# Side-chain replacements in a nanobody against a DUF4936 protein

The target is a DUF4936 domain-containing protein from Betaproteobacteria.

Target sequence: MQTLFVYYKLPVTEHDKWRPQVEAFQNELRQKWSGLSTSLMQRPEATPEGIETWMEIYSHEKGVTQEIMDSIAALAIAHGLPPKRMAEFFIPLR

Starting nanobody, numbered sequentially along the chain: EVQLVESGGGLVQPGGSLRLSCAASGYTYLIRAMGWYRQAPGKGREFVAAITRKGTAYYADSVKGRFTISRDNSKNTVYLQMNSLRAEDTAVYYCAADSMSSEIRTYWGQGTQVTVSS

The two are predicted to dock like this:
Amino acid sequence: MQTLFVYYKLPVTEHDKWRPQVEAFQNELRQKWSGLSTSLMQRPEATPEGIETWMEIYSHEKGVTQEIMDSIAALAIAHGLPPKRMAEFFIPLR
Amino acid sequence: EVQLVESGGGLVQPGGSLRLSCAASGYTYLIRAMGWYRQAPGKGREFVAAITRKGTAYYADSVKGRFTISRDNSKNTVYLQMNSLRAEDTAVYYCAADSMSSEIRTYWGQGTQVTVSS
Repeated sequence: MQTLFVYYKLPVTEHDKWRPQVEAFQNELRQKWSGLSTSLMQRPEATPEGIETWMEIYSHEKGVTQEIMDSIAALAIAHGLPPKRMAEFFIPLR
Repeated sequence: EVQLVESGGGLVQPGGSLRLSCAASGYTYLIRAMGWYRQAPGKGREFVAAITRKGTAYYADSVKGRFTISRDNSKNTVYLQMNSLRAEDTAVYYCAADSMSSEIRTYWGQGTQVTVSS
């Protein structure tokens, strides 16, 4: 059962612009998918150059399925999320 | 890499219809969703519609009931059928695609002009 980690870097000056966009996206996604858990986290400190690193985390008891990933893609378009983000999938340690 | 090419824009009377197309090429197997945005002069980009690979569609409230998004996966093409057009629908319409591999990327087309006027 895979968990999806999405992360990217943003200037500190854009924090207040992107935060409500990502939160609205995650709220709508949770409304669509019963049992989906979402988190929005950041590294504790920005770089000296004023760059933050954000992490979105998506998990579901039955895993982040292809249908959930398709919804993430469509709703990311609908909410105008940052256009370049890294994605990584992890499973429980075996 | 993904490239998007829009077509079908033009001049149309109020109440008329127009069909936009957006063809994707390149690494199209990574695309999970496609959609449309529009931008009127002097305004920011506005979401119009998006569709998943399996055909689940999302619409902005301003276009619900008038616009229909659809896709042909065999051609990697998304369509926007625009009915009951109004002057406020005048904008440059941009195709968007969201791909997912080790990286999530949003790709944009160059835009196609839609003008609704008498």

All structures and binding changes described here are computed predictions, and none is confirmed by measurement.

## Contacts with the target's helix and loop

Is Y58K, in the binder's CDR2, bad news for binding? Yes, predicted binding falls sharply from the starting design, which remains the baseline. The tyrosine lies against target K32, A74 and L75, whereas the lysine variant cannot be placed reliably on the target. Losing the ring and bringing a positive charge near target K32 may both contribute.

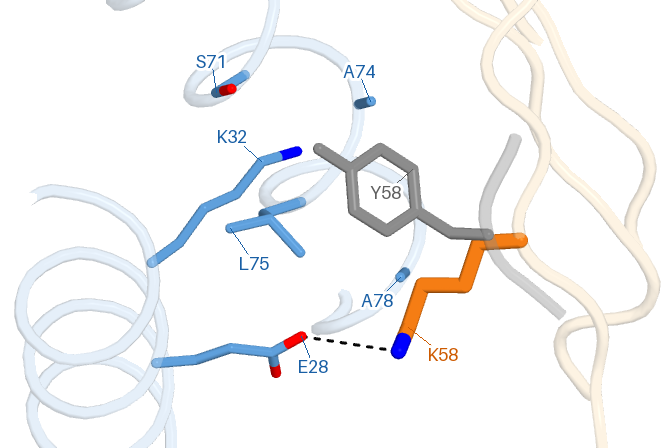
Y58K is shown with target K32, A74 and L75, with the old side chain gray, the new one orange and target residues blue. Each close-up shows one of several predicted models, with close polar atoms joined by dashes; the text follows the consensus of the predictions, so the two can differ.

Is A33D, in CDR1, favourable or unfavourable? It is strongly unfavourable in the prediction. The binder's alanine sits against A73 and A74 on the target's helix, and with aspartate the model finds no dependable binding arrangement. A charged group probably fits poorly against this close, nonpolar surface.

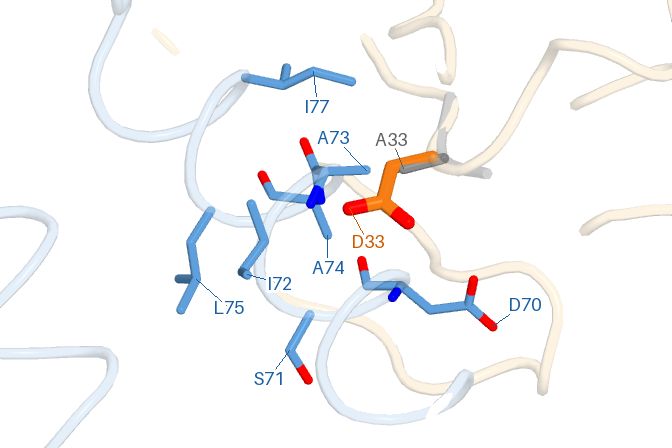
A33D is shown near target A73 and A74, with the variant laid onto the earlier design's pose.

If only improvements are worth keeping, does T106I in CDR3 qualify? It does not, as predicted binding is about level and the baseline stays. Both threonine and isoleucine touch target P83 and form a backbone-to-backbone hydrogen bond with it. These side chains share a branched shape, and the threonine hydroxyl seems to matter little.

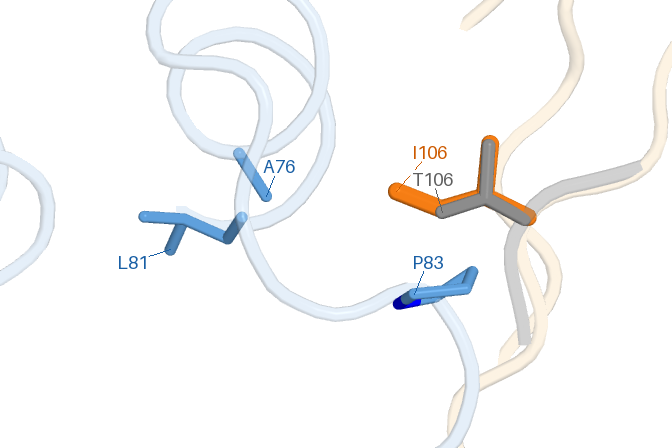
T106I is shown with target A76, L81 and P83.

Does A50L, in CDR2, spell trouble? Yes, binding is expected to suffer badly. The binder's alanine rests on target I77, while the leucine variant yields no trustworthy pose. Leucine suits a nonpolar neighbour chemically, so the likely problem is a lack of room.

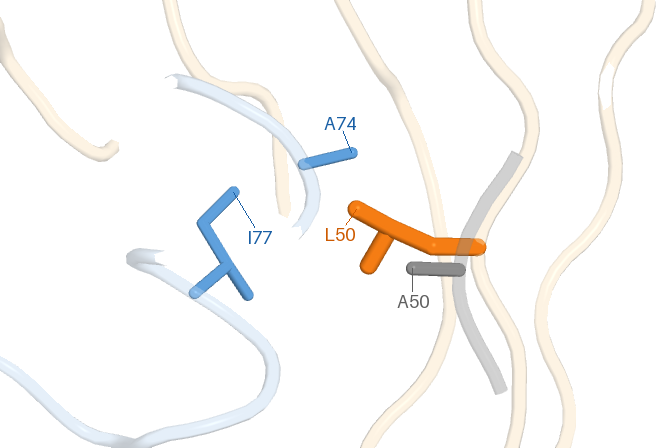
A50L is shown with target A74 and I77.

Which way does T52Q, in CDR2, move binding? Predicted binding rises, and this variant becomes the baseline. Glutamine keeps threonine's contact with target D70 and adds a hydrogen bond to target S71. Its longer reach and polar tip plausibly explain the gain, which comes even though binder Y58 stops packing against target K32.

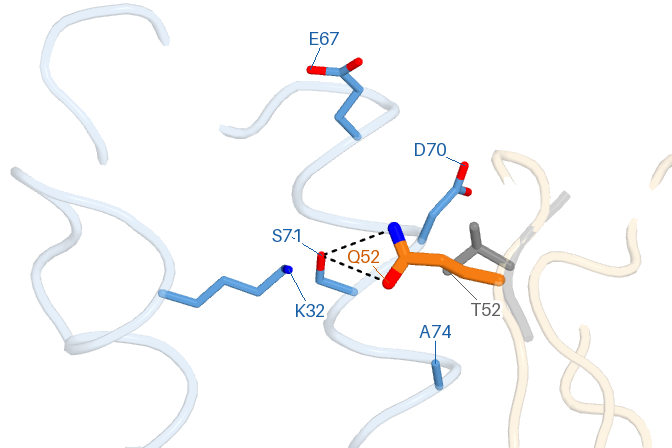
T52Q is shown with target D70, S71 and A74.

Does T106Y earn a place in the design? It does not, because computed binding drops below the baseline that now carries Q52. Tyrosine still touches target P83, and it also packs against target A76 and hydrogen bonds to that residue's backbone. However, the backbone bond to P83 disappears. Threonine and isoleucine both keep that bond, suggesting it is worth more than the ring's new contacts.

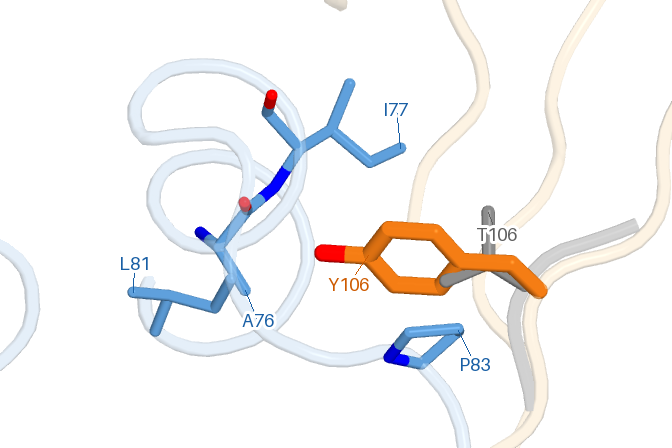
T106Y is shown with target A76, I77 and P83.

Is Y58V a setback? Yes, the model predicts weaker binding. Tyrosine covers target A74 and L75, but valine only grazes target A78. Together with the lysine result, this suggests that the position needs the reach and broad face of a ring, and that a short nonpolar group is not enough.

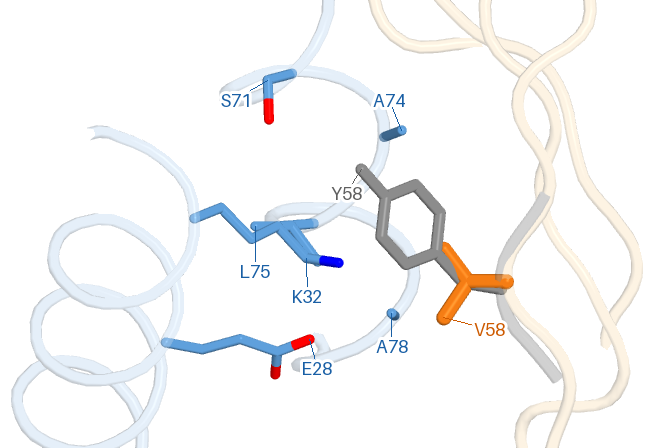
Y58V is shown with target A74, L75 and A78.

## Around target D70 and the strand at R85

Does R32K, in the binder's CDR1, help or hurt? It hurts predicted binding severely. Arginine forms a salt bridge with target D70, hydrogen bonds to Q66, and lies along M69, D70 and A73. Lysine retains the Q66 bond and the A73 contact but loses the rest. Positive charge alone appears insufficient, perhaps because arginine's longer side chain and broad tip can serve several partners at once.

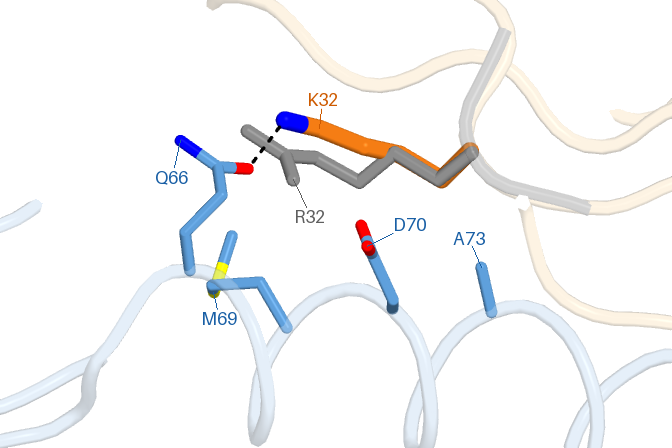
R32K is shown with target Q66, M69, D70 and A73.

Does I104L, in CDR3, make the cut? No, binding is predicted to decline. Isoleucine packs against V6, R85 and A87 on the target's strands, and its backbone bonds to that of R85. Leucine preserves all of this except the A87 contact. The two are the same size, so the position of the branch probably determines the fit.

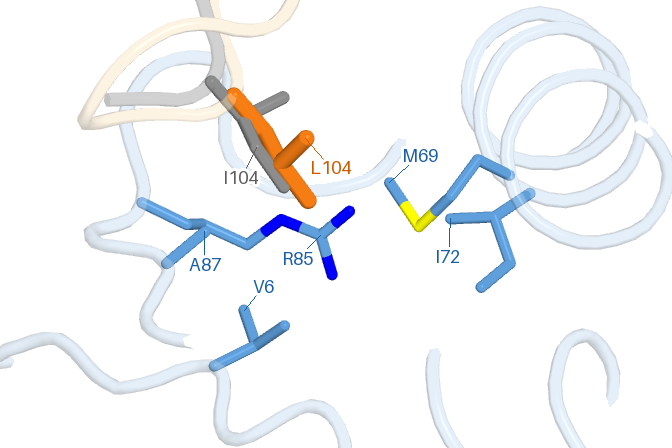
I104L is shown with target V6, R85 and A87.

Is R32L bad for binding? Yes, modelled binding weakens. Leucine keeps the packing on target M69 and A73 but can form neither the salt bridge to D70 nor the hydrogen bond to Q66. Binder I104 also stops packing on target R85. The penalty is milder than with lysine, possibly because the M69 contact survives, but neither replacement reproduces arginine's mix of polar and nonpolar interactions.

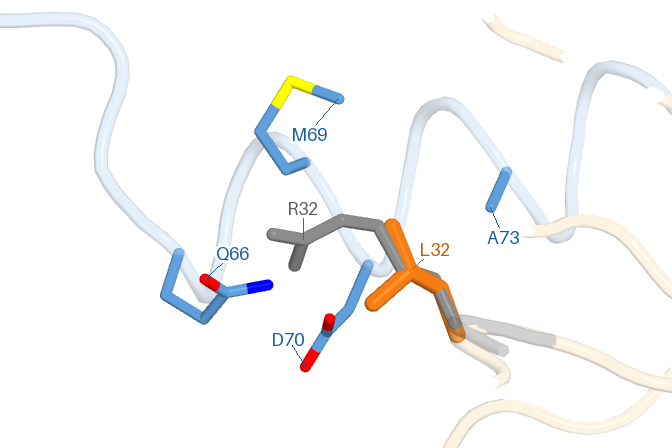
R32L is shown with target Q66, M69, D70 and A73.

Is R53Y, in CDR2, a gain or a loss? It is a predicted loss. This binder arginine also packs against target D70 and forms a salt bridge with it, whereas the neutral tyrosine hardly reaches it. Elsewhere, binder F47 loses contact with target I77. The result suggests that D70 is best met by arginines from both CDR1 and CDR2.

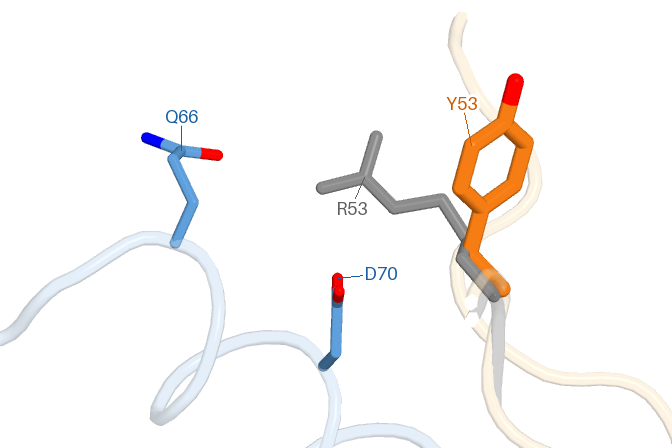
R53Y is shown with target Q66 and D70.

## CDR3 between the target's helix and strands

Is D98T worth carrying forward? It is, since predicted binding improves, and the baseline now holds both Q52 and T98. Threonine touches target A73 and I77 just as aspartate does, and binder A96 gains a contact with I77. The likely benefit is that a small, neutral side chain is easier to bury against these nonpolar residues than a negative charge.

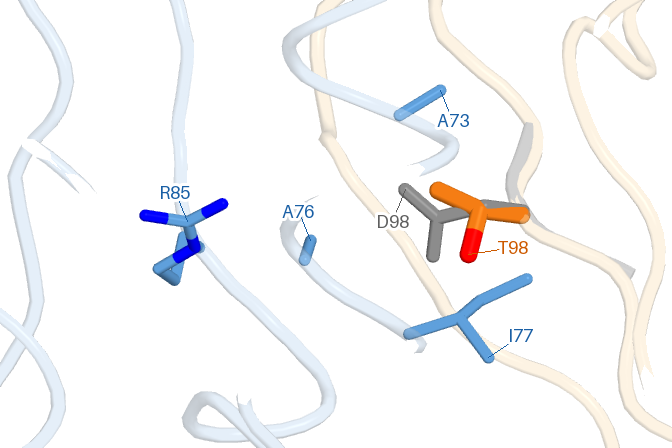
D98T is shown with target A73, A76 and I77.

Does I104W harm binding? Yes, it is computed to bind less well than the baseline. Tryptophan keeps isoleucine's packing on target V6, R85 and A87 and extends to I72 and A76. But its backbone bond to R85 is lost, as is the one between binder S102 and target A87.

Other contacts shift too. Binder M100 moves from target M69 to I72, binder A96 leaves target I77, and binder R53 gains packing on target D70. The bulky ring seems to disturb CDR3's pairing with the target strand, at a cost that extra packing does not repay.

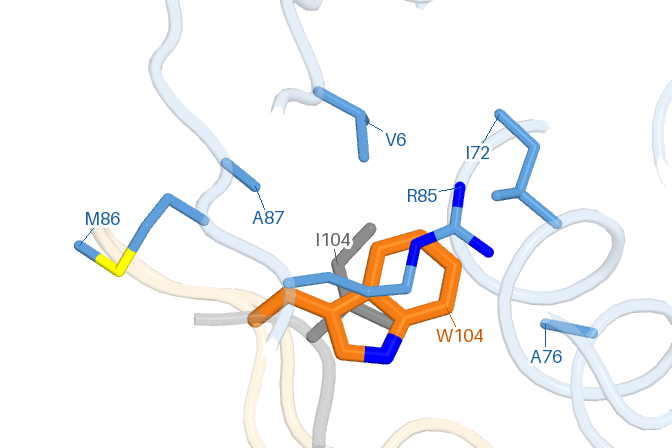
I104W is shown with target V6, I72, A76, R85 and A87.

Is T98Y favourable or unfavourable? The prediction is unfavourable, so T98 stays. Tyrosine adds target A76 to threonine's contacts with A73 and I77. Meanwhile, binder Y37 loses its hydrogen bond to the backbone of target G80, binder K54 loses its salt bridge to target E67, and binder A96 separates from target I77. Such scattered losses suggest that the large ring nudges the whole nanobody out of position.

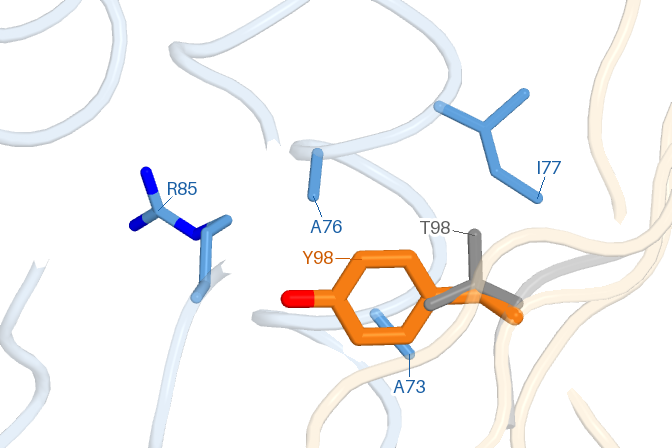
T98Y is shown with target A73, A76 and I77.

Does M100F qualify as an improvement? It does, with stronger predicted binding, and F100 joins Q52 and T98 in the baseline. Methionine touches only target M69, while phenylalanine also reaches L4, I72 and F89. The ring appears to fill a hydrophobic pocket between the target's helix and strands. Binder I104 gives up its packing on target R85, but the backbone bonds to that strand remain.

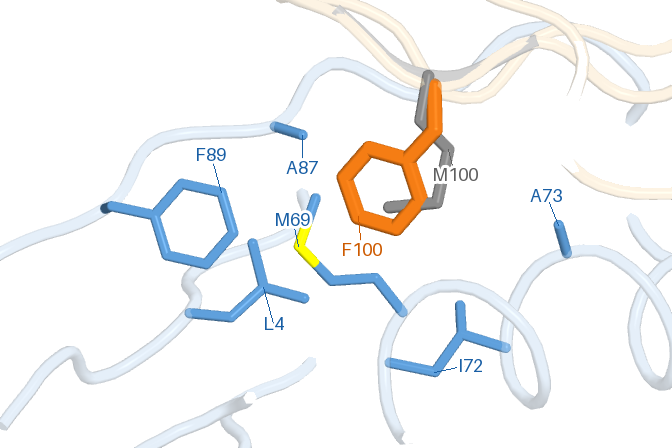
M100F is shown with target L4, M69, I72 and F89.

## CDR2 against target I77

Is A50F bad news? Yes, predicted binding falls far below the baseline. Phenylalanine touches target I77 as alanine does, but binder F47 and A96 both lose their hold on that residue. Binder Y37 also loses its bond to the backbone of target G80. The ring probably acts as a wedge, holding its neighbours away from the target.

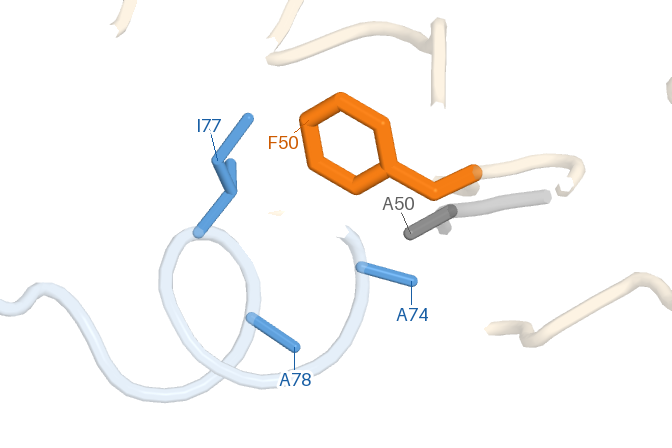
A50F is shown with target A74, I77 and A78.

How does A50Q affect binding? It causes a large predicted drop, and the baseline is unchanged. Glutamine contacts target A74 in place of I77. The binder also loses the Q52 hydrogen bond to target S71, the K54 salt bridge to target E67 and the Y58 contact with target A74. Leucine, phenylalanine and glutamine differ in chemistry but are all larger than alanine, which points to size as the shared problem.

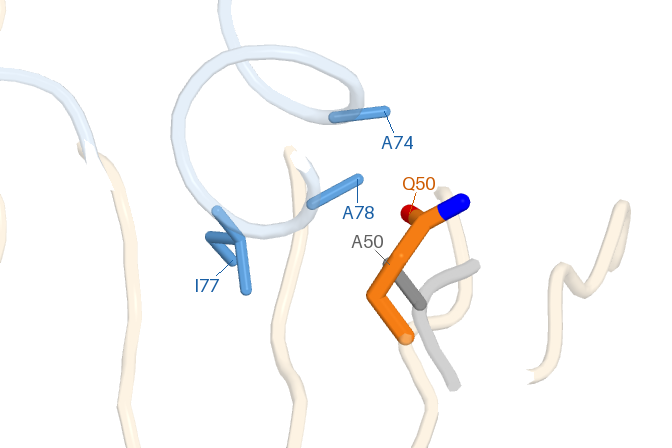
A50Q is shown with target A74, I77 and A78.

## The resulting interface

The best design overall carries T52Q, D98T and M100F, and it is predicted to bind far better than the starting nanobody, with a confidently modelled interface.

Its sequence is: EVQLVESGGGLVQPGGSLRLSCAASGYTYLIRAMGWYRQAPGKGREFVAAIQRKGTAYYADSVKGRFTISRDNSKNTVYLQMNSLRAEDTAVYYCAATSFSSEIRTYWGQGTQVTVSS

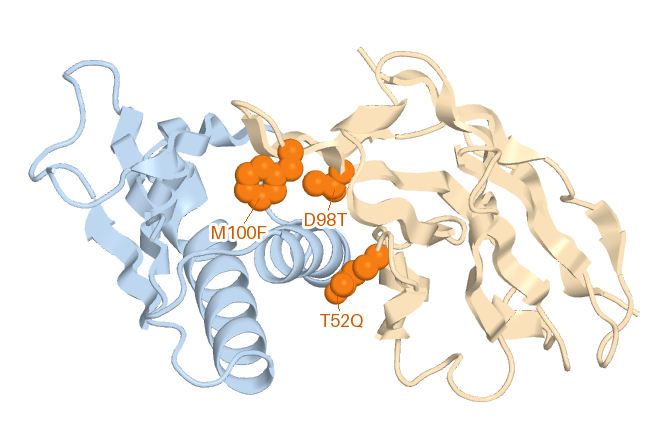
The whole final complex is shown with the target pale blue, the binder pale orange and the side chains that differ from the start as orange spheres.

Against the target's nonpolar patch of A73, A74 and I77, the predictions favor small, uncharged binder residues: alanine at 33 and 50, and threonine at 98. Binder Y37 and F47 flank this patch, although neither was varied. Aromatic rings are favored where there seems to be room, with binder Y58 over target A74 and L75, and binder F100 among target L4, M69, I72 and F89.

At the polar end of the helix, the predictions favor arginines at binder 32 and 53 for target D70, and glutamine at 52 to reach target S71. Binder K54, also not varied, pairs with target E67.

Along the target's strand and loop, they favor keeping the backbone bonds from binder 102, 104 and 106 to target A87, R85 and P83. Isoleucine fits best of the residues tried at 104, and either threonine or isoleucine serves at 106.

The changes to avoid, by these predictions, are a negative charge at binder 33 or 98, enlarging 50, replacing either arginine or Y58, and placing a bulky ring at 98, 104 or 106. Added packing appears to pay only when the surrounding hydrogen bonds and salt bridges survive.